Reading a nanobody interface on peptide deformylase

The target is peptide deformylase from Alphaproteobacteria: MAIQAILKMGHPVLRRRAEPLIPPFGDEIYQLVEDMRDSLAAVGGVGLAAPQIGVSKSLVIFEVPEERVQMEEGDMAESIPSTVLINAKIEPLTDEVELGWEGCLSVPGLRGLVPRATHIRYSGLGLDGKEISVEARGFHARVVQHECDHLFGILYPERMTDLRYLMYESEVQAFMEDLRAKSEQAGDGT

The starting binder is a nanobody: QVQLVESGGGVVQPGRSLRLSCAASGFNPFVIENGWYRQAPGKQRELVASINVISDIINYADSVKGRFTISRDNSKNTMYLQMNSLKPEDTAVYYCATLFFTGGFMTAKMHWGQGTQVTVSS

A model of the two together, with the target as the first chain:
Amino acid sequence: MAIQAILKMGHPVLRRRAEPLIPPFGDEIYQLVEDMRDSLAAVGGVGLAAPQIGVSKSLVIFEVPEERVQMEEGDMAESIPSTVLINAKIEPLTDEVELGWEGCLSVPGLRGLVPRATHIRYSGLGLDGKEISVEARGFHARVVQHECDHLFGILYPERMTDLRYLMYESEVQAFMEDLRAKSEQAGDGT
Amino acid sequence: QVQLVESGGGVVQPGRSLRLSCAASGFNPFVIENGWYRQAPGKQRELVASINVISDIINYADSVKGRFTISRDNSKNTMYLQMNSLKPEDTAVYYCATLFFTGGFMTAKMHWGQGTQVTVSS
């Protein structure tokens, strides 16, 4: 039972570069992962970085279980294995970038259209201290880039190229419906 | 699939005009923005002009303000770039682009035409 408070945009820890970890990892790191998992489960997100609970260490977790894929709309149509990623490095494998809706536990109530690479390699260490190197695409790539940005003191609004698309999540559906209506008027009016 | 085809490029003298056209096929109801980009040799692709679908706000690069005009003919599904007072530094491949939400409305992707060459030289 270790649900931690999620730090919000403006907190100094969220602006810092997280400290790298050196294996082998002791009980304190295993406890940190459990605290992060409990905190993430309590709010229902897909990922969390240690700085978001006030721990300035280079550690992120993420997961999209198979059962949640069938309950989600859009580009969350793929599962992501439960992952603990330590000392993460991100390498874009192509120049292709895609905008996508993102939300963040540290930026509550908001959504933004955020550019991310569509094809990456991410690497680092697992809890066992062994190397991880994974190619990821689409939503999987987006989640990992989002979480790993926290390790460098970056929140998603800083990545946005057009702040007109930062909005309250309650308004996103109305925005999308307005786009459709305007596009139909421009396209053919059927 | 959205397909974009540019036309109207060519070789012109400084001070002259060209009009680029971008014919679009393949309908997508969630278009966010339409635009023109350009890429000069050895440089990164840069925005020239864009039209936002929701606001109708037009945005121009500083280097082309007052000289270039973007417009759209919805009945022909065609976008235009009127380029007046052309300068040698406007020499580039010009791309039309459209930004729209794909499939499940969670992501948006820029779609590009193949480009048309504009060369401004004496």
């Amino acid at each position: 039972m270790a649900i931690q408070a999620i730090l919000k945009m403006g907190h100094p820890v969220l602006r810092r570069r997280a400290e790298p970890l050196i294996p082998p990892f002791g009980d304190e790191i295993y406890q940190l992962v459990e605290d992060m998992r409990d905190s993430l489960a309590a709010v229902g997100g897909v990922g969390l970085a240690a700085p978001q609970i006030g721990v300035s260490k280079s550690l992120v977790i993420f997961e999209v279980p198979e059962e949640r894929v069938q309950m989600e709309e859009g580009d969350m149509a793929e599962s992501i294995p439960s992952t603990v990623l330590i000392n993460a490095k991100i390498e874009p494998l192509t120049d292709e970038v895609e905008l996508g809706w993102e939300g963040c536990l540290s930026v509550p109530g908001l959504r933004g259209l955020v550019p991310r690479a569509t094809h990456i390699r991410y690497s680092g260490l697992g809890l066992d201290g062994k190397e991880i190197s994974v190619e990821a695409r689409g939503f999987h790539a987006r989640v990992v880039q989002h979480e790993c940005d926290h390790l460098f003191g970056i929140l998603y609004p800083e990545r946005m190229t057009d702040l007109r698309y930062l909005m309250y999540e309650s308004e996103v559906q109305a925005f999308m419906e307005d786009l459709r209506a305007k596009s139909e008027q421009a396209g053919d009016g059927t | 699939q959205v397909q974009l085809v540019e036309s109207g490029g060519g070789v012109v003298q400084p001070g002259r005009s060209l009009r680029l056209s971008c014919a679009a096929s393949g309908f997508n109801p969630f278009v966010i923005e339409n635009g023109w980009y350009r890429q000069a040799p050895g440089k990164q692709r840069e925005l020239v002009a864009s039209i936002n679908v929701i606001s109708d706000i037009i945005n121009y690069a500083d280097s082309v303000k007052g000289r270039f005009t973007i417009s759209r003919d919805n009945s022909k599904n065609t976008m235009y770039l009127q380029m007046n007072s052309l300068k040698p530094e406007d020499t580039a491949v010009y791309y039309c682009a459209t930004l729209f939400f794909t499939g499940g409305f969670m992501t948006a992707k820029m779609h590009w035409g193949q480009g048309t060459q504009v060369t401004v030289s004496s």

Numbering runs sequentially along each chain, without an antibody scheme. Target residues are always labelled as such, and all others belong to the binder. The structures and binding outcomes described here come from computational prediction, not measurement.

The site has three parts. A target strand, Val97 to Trp101, pairs with the backbone of CDR3. A target helix, Phe175 to Ala186, meets side chains from all three CDRs. A target loop presents Asp162, Arg164 and Tyr165 to CDR1 and CDR2. Each mutant is compared with the parent sequence, meaning the best design so far.

We begin with Phe30Leu, Ile54Tyr and Gly104Tyr. Phe30 in CDR1 rests on target Met176 and Arg180, Ile54 in CDR2 lies against target Phe175, Asp178 and Leu179, and Gly104 in CDR3 has no regular partner. The result is a large predicted loss. The mutant cannot be placed reliably, so its contacts are unknown. Shrinking one helix contact while enlarging another may spoil the fit.

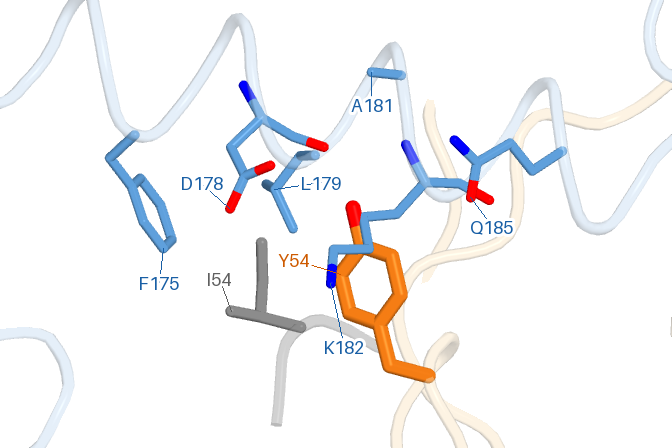
Ile54Tyr is overlaid on the parent pose near target Phe175, Asp178 and Leu179, with the old side chain gray, the new one orange and the target blue. In every panel, a dashed line is a polar contact in that particular model; some don't hold up in repeat predictions, and the text doesn't count them.

Next come Thr102Asn and Gly104Ser, at CDR3 positions that make no consistent contact. The pair is predicted to improve binding and enters the parent sequence. Asn102 grazes target Glu98 and Ser104 grazes target Asp75, while Phe105 loses its backbone hydrogen bond to target Trp101. Small polar groups may suit these acidic surroundings, but the contacts do not really explain the gain.

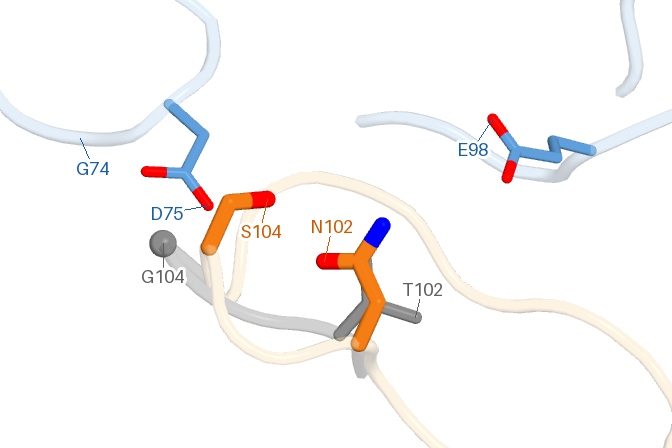
Thr102Asn and Gly104Ser are shown with target Gly74, Asp75 and Glu98.

Now consider Val53Ile, Asp56Gly and Phe105Gly. In CDR2, Val53 touches target Leu179 and Lys182, and Asp56 has no stable partner. In CDR3, Phe105 leans on target Met176. This mutant is predicted to bind better and becomes the parent sequence. Ile53 keeps the contact with target Lys182, Gly56 stays unengaged, and Gly105 recovers the backbone bond to target Trp101. Glycine's flexibility may help the loop settle against the strand, though its contribution is not isolated.

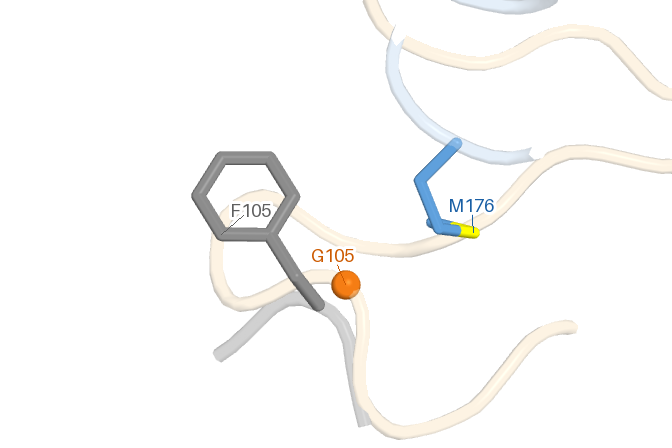
Phe105Gly is shown beside target Met176.

Gly105Tyr, Thr107His and Lys109His all lie along the strand. Gly105 bonds to target Trp101, Thr107 sits against target Glu98 and Gly100, and Lys109 forms a salt bridge with target Glu96. The combination is expected to hurt badly, and no dependable complex emerges. Histidine is mostly uncharged at neutral pH, so it probably cannot replace lysine's salt bridge.

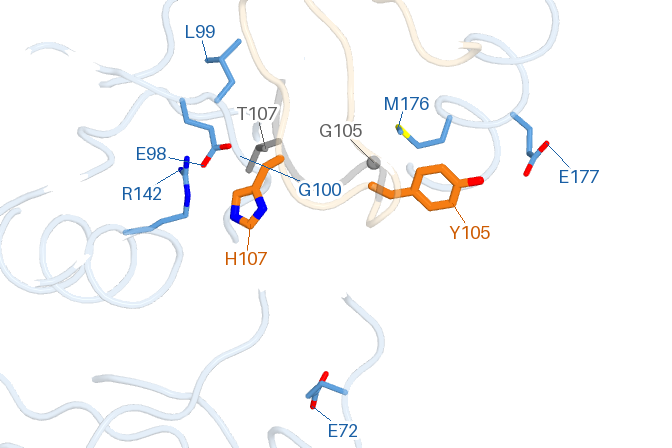
Thr107His and Gly105Tyr appear with target Glu98, Gly100 and Met176.

Another mutant carries Pro29Ala, Leu99Ile and Gly105Ser. Pro29 in CDR1 brushes the target helix, binder Leu99 in CDR3 meets target Leu99, and Gly105 holds its bond to target Trp101. Binding is predicted to be far worse, with no trustworthy geometry to inspect. Proline and glycine both shape backbones, so replacing them may alter two loops at once.

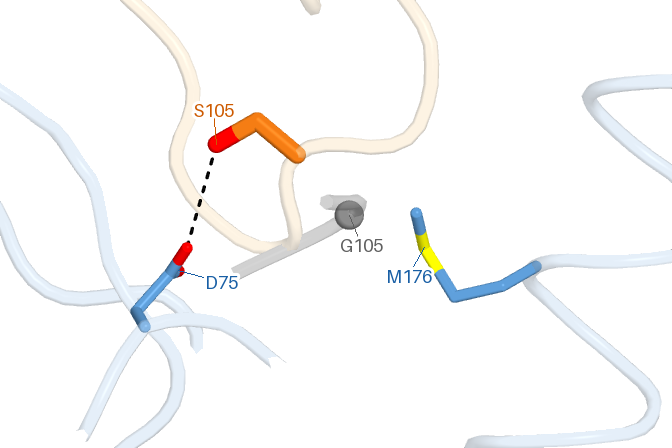
Gly105Ser appears with target Asp75 and Met176.

Take Asn102Thr with Ala108Tyr. Asn102 only skims target Glu72, whereas Ala108 shares a backbone hydrogen bond with target Leu99. The predicted loss is large, and the binder's placement becomes uncertain. Since the starting design accommodates Thr102, suspicion falls on Tyr108, whose ring may crowd the paired strands.

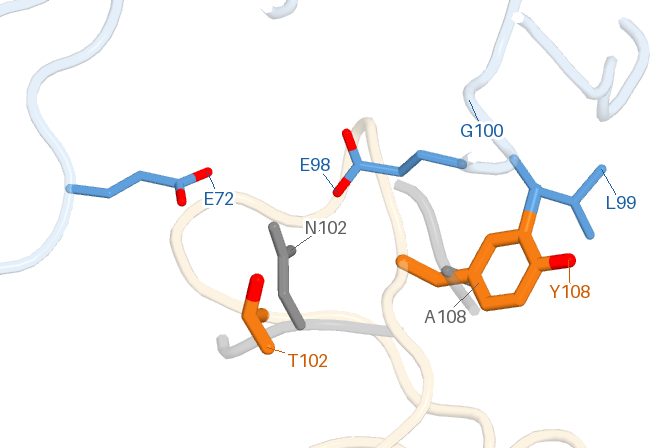
Ala108Tyr and Asn102Thr are drawn with target Glu72, Glu98, Leu99 and Gly100.

Leu99Ile, Asn102Lys and Ser104Lys change the residue facing target Leu99 and two that lightly touch target Glu72. Together they are predicted to impair binding severely, leaving no clear arrangement. Lysines near a glutamate look attractive, but exposed charge pairs often pay little, and isoleucine's branch near the backbone may fit poorly at position 99.

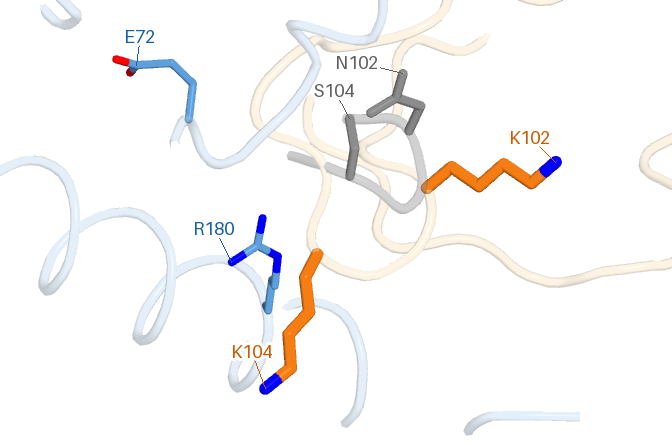
Ser104Lys and Asn102Lys are drawn with target Glu72 and Arg180.

We turn to Glu33Met, Ser104Arg and Met106His. Glu33 in CDR1 forms a salt bridge with target Arg164, close to the like charge of target Asp162. Ser104 grazes target Glu72, and Met106 pairs its backbone with target Trp101. This set is expected to hurt. His106 preserves the backbone bond and Arg104 reaches target Gly74, but Met33 finds no lasting partner. The missing salt bridge is the likeliest cost.

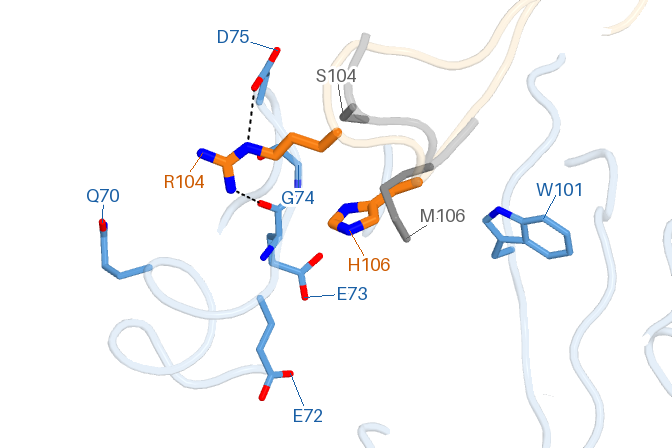
Met106His and Ser104Arg are shown with target Glu72, Gly74 and Trp101.

Phe101Tyr and Lys109Phe alter two different CDR3 contacts. Phe101 nestles among target Trp101, Leu113, Met176 and Leu179, while Lys109 pairs with target Glu96. The mutant is predicted to bind much worse and has no well-defined pose. Burying a hydroxyl among nonpolar groups could be responsible, as could removing the charge.

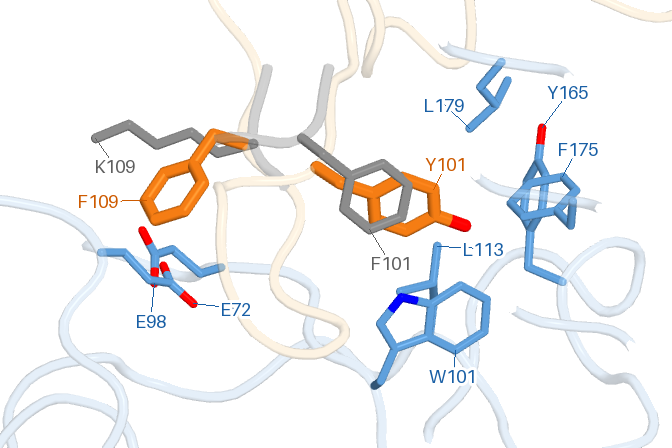
Phe101Tyr and Lys109Phe are overlaid on the parent pose with target Glu98, Trp101, Leu113 and Leu179.

Now take Phe30Tyr, Ile32Leu and Asn52Glu. Phe30 lies on target Met176 and Arg180. Ile32 in CDR1 touches target Tyr165, to which Asn52 in CDR2 makes a hydrogen bond. The outcome is a predicted gain, and all three join the parent sequence. Tyr30 keeps the old ring's contacts, and Leu32 now reaches target Phe175 and Leu179 as well as target Tyr165. Glu52 retains the hydrogen bond and adds a salt bridge to target Arg164. Fuller hydrophobic packing and the new charge pair plausibly both contribute.

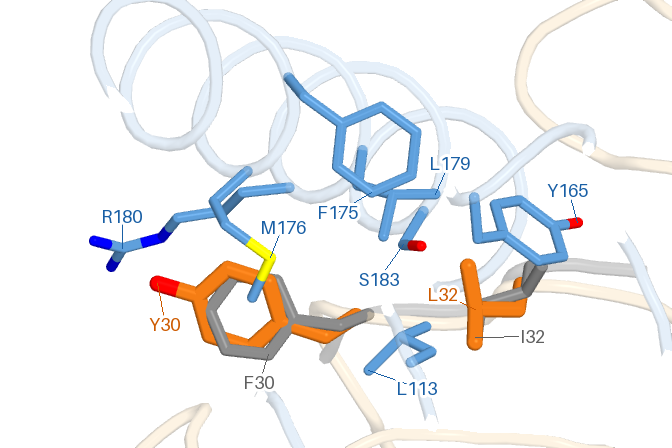
Phe30Tyr and Ile32Leu appear with target Tyr165, Phe175, Met176, Leu179 and Arg180.

The next mutant combines Pro29Gly, Ser104Gly and Thr107Glu. Pro29 now rests on target Arg180 and makes backbone bonds to it and target Ser183. Ser104 brushes target Met71, and Thr107 now hydrogen bonds to target Glu98. These mutations are predicted to impair binding. Gly29 and Glu107 keep only faint contacts and Gly104 has none, although Tyr30 and Lys109 gain some. Glycine may loosen CDR1, and Glu107 may be repelled by target Glu98.

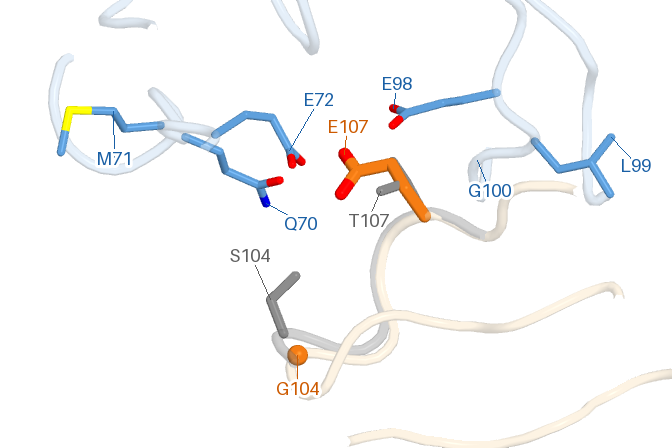
Thr107Glu and Ser104Gly appear with target Met71, Glu98, Leu99 and Gly100.

Consider Val31Ile, Glu33Arg and Leu99Phe. The Val31 backbone bonds to target Ser183, Glu33 engages target Arg164 and Tyr165, and Leu99 meets target Leu99. This mutant is predicted to bind worse. Ile31 and Phe99 preserve their contacts, while Arg33 bridges to target Asp162 but sits near positive target Arg164. Reversing the charge trades one repulsion for another and drops the hydrogen bond to target Tyr165, which may explain the loss.

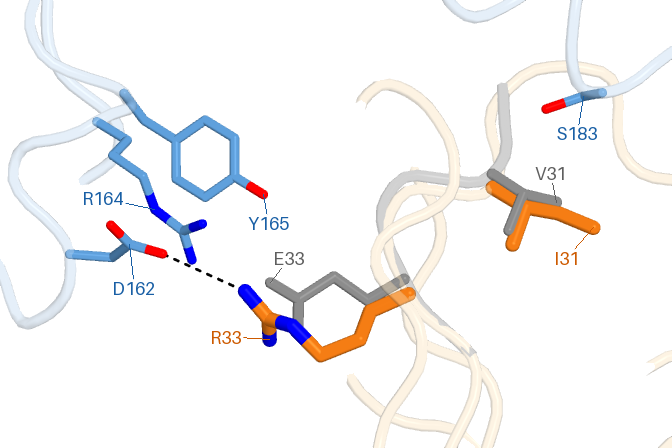
Glu33Arg and Val31Ile are drawn with target Asp162, Arg164, Tyr165 and Ser183.

Ile54Leu, Thr107Asn and Lys109Gly span the helix and strand. Ile54 contacts target Phe175, Asp178 and Leu179, Thr107 bonds to target Glu98, and Lys109 bridges to target Glu96. A large predicted loss follows. Leu54 keeps its neighbors and adds target Lys182, Asn107 bonds instead to the backbone of target Leu99, and Gly109 loses touch. The vanished salt bridge is a reasonable suspect, and extra packing by Tyr30 and Ala108 does not compensate.

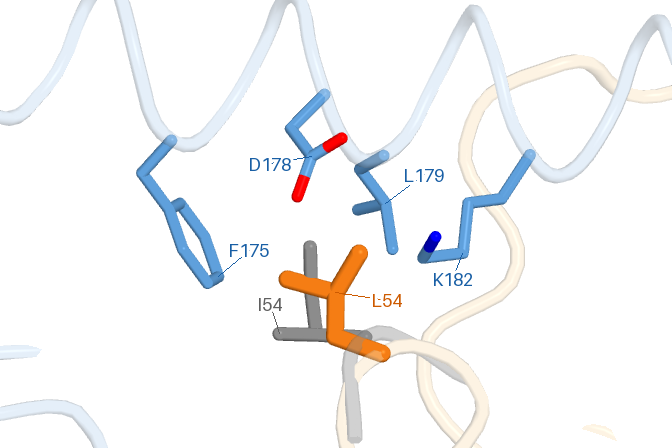
Ile54Leu is drawn with target Phe175, Asp178, Leu179 and Lys182.

With Pro29Asn, Tyr30Lys and Glu52Ala, we change two residues lying against target Arg180 and one that holds target Arg164 and Tyr165. The set is expected to hurt. Asn29 retains only the backbone bond to target Ser183, and Lys30 and Ala52 make just glancing contacts. Framework Asn74 reaches target Ala186, but Phe27 leaves target Glu184. The grip on both helix and loop probably weakens.

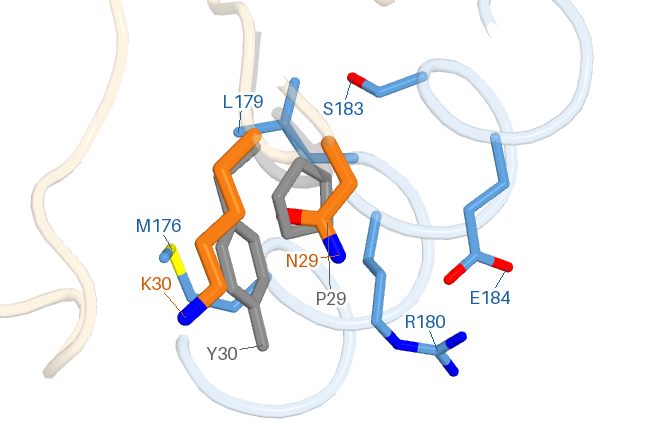
Pro29Asn and Tyr30Lys are shown with target Met176, Arg180 and Ser183.

Phe101Ile and Ala108Asn replace the ring lodged between target strand and helix and the small residue paired with target Leu99. They are predicted to impair binding greatly, and no convincing complex forms. Isoleucine may underfill the ring's space, while asparagine may be too large for position 108.

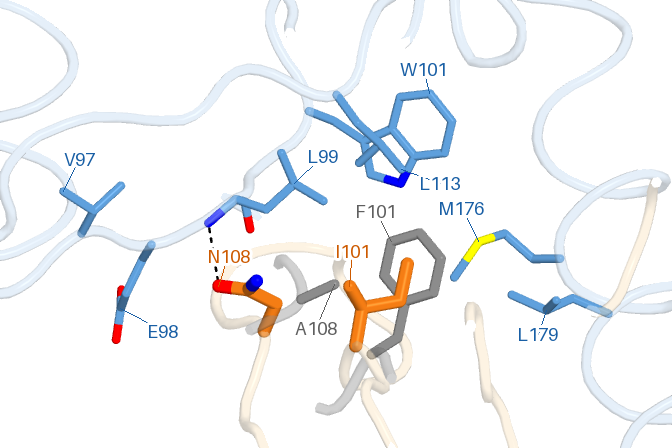
Phe101Ile and Ala108Asn are shown with target Leu99, Trp101, Leu113 and Leu179.

Leu32Pro, Glu33Tyr and Glu52Gly change three neighbors of target Tyr165, including both salt-bridge partners of target Arg164. The mutant is predicted to bind far worse, and its position on the target is unresolved. Losing both acids probably undoes the hold on the loop, and proline may distort CDR1.

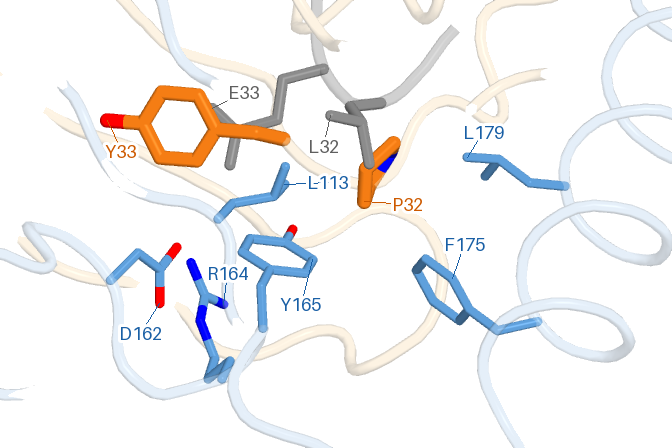
Leu32Pro and Glu33Tyr appear with target Arg164, Tyr165, Phe175 and Leu179.

The best design therefore carries Phe30Tyr, Ile32Leu, Asn52Glu, Val53Ile, Asp56Gly, Thr102Asn, Gly104Ser and Phe105Gly. It is predicted to bind far better than the start, with a confidently modelled interface.

Its sequence is: QVQLVESGGGVVQPGRSLRLSCAASGFNPYVLENGWYRQAPGKQRELVASIEIISGIINYADSVKGRFTISRDNSKNTMYLQMNSLKPEDTAVYYCATLFFNGSGMTAKMHWGQGTQVTVSS

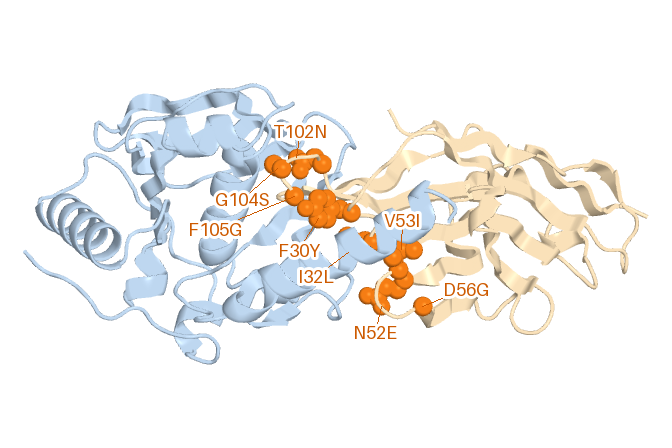
The whole complex shows the target in pale blue and the binder in pale orange, with side chains that differ from the start as orange spheres.

What does this target want? Along its strand, the predictions favor backbone bonding through Gly105, Met106 and a small Ala108, supported by Thr107 at target Glu98 and a positive Lys109 at target Glu96. Against its nonpolar surfaces they favor Phe101, an aromatic ring at position 30, and aliphatic side chains at 32, 53, 54 and 99, with Pro29 and Val31 bonding to the helix through their backbones. At its loop they favor glutamates at 33 and 52, both engaging target Arg164 and Tyr165.

The predictions disfavor removing those salt bridges, replacing Phe101 or Pro29, enlarging Ala108, or putting an acid at 107. Because every mutant combines mutations, these preferences are inferred from patterns and are not established for any single residue.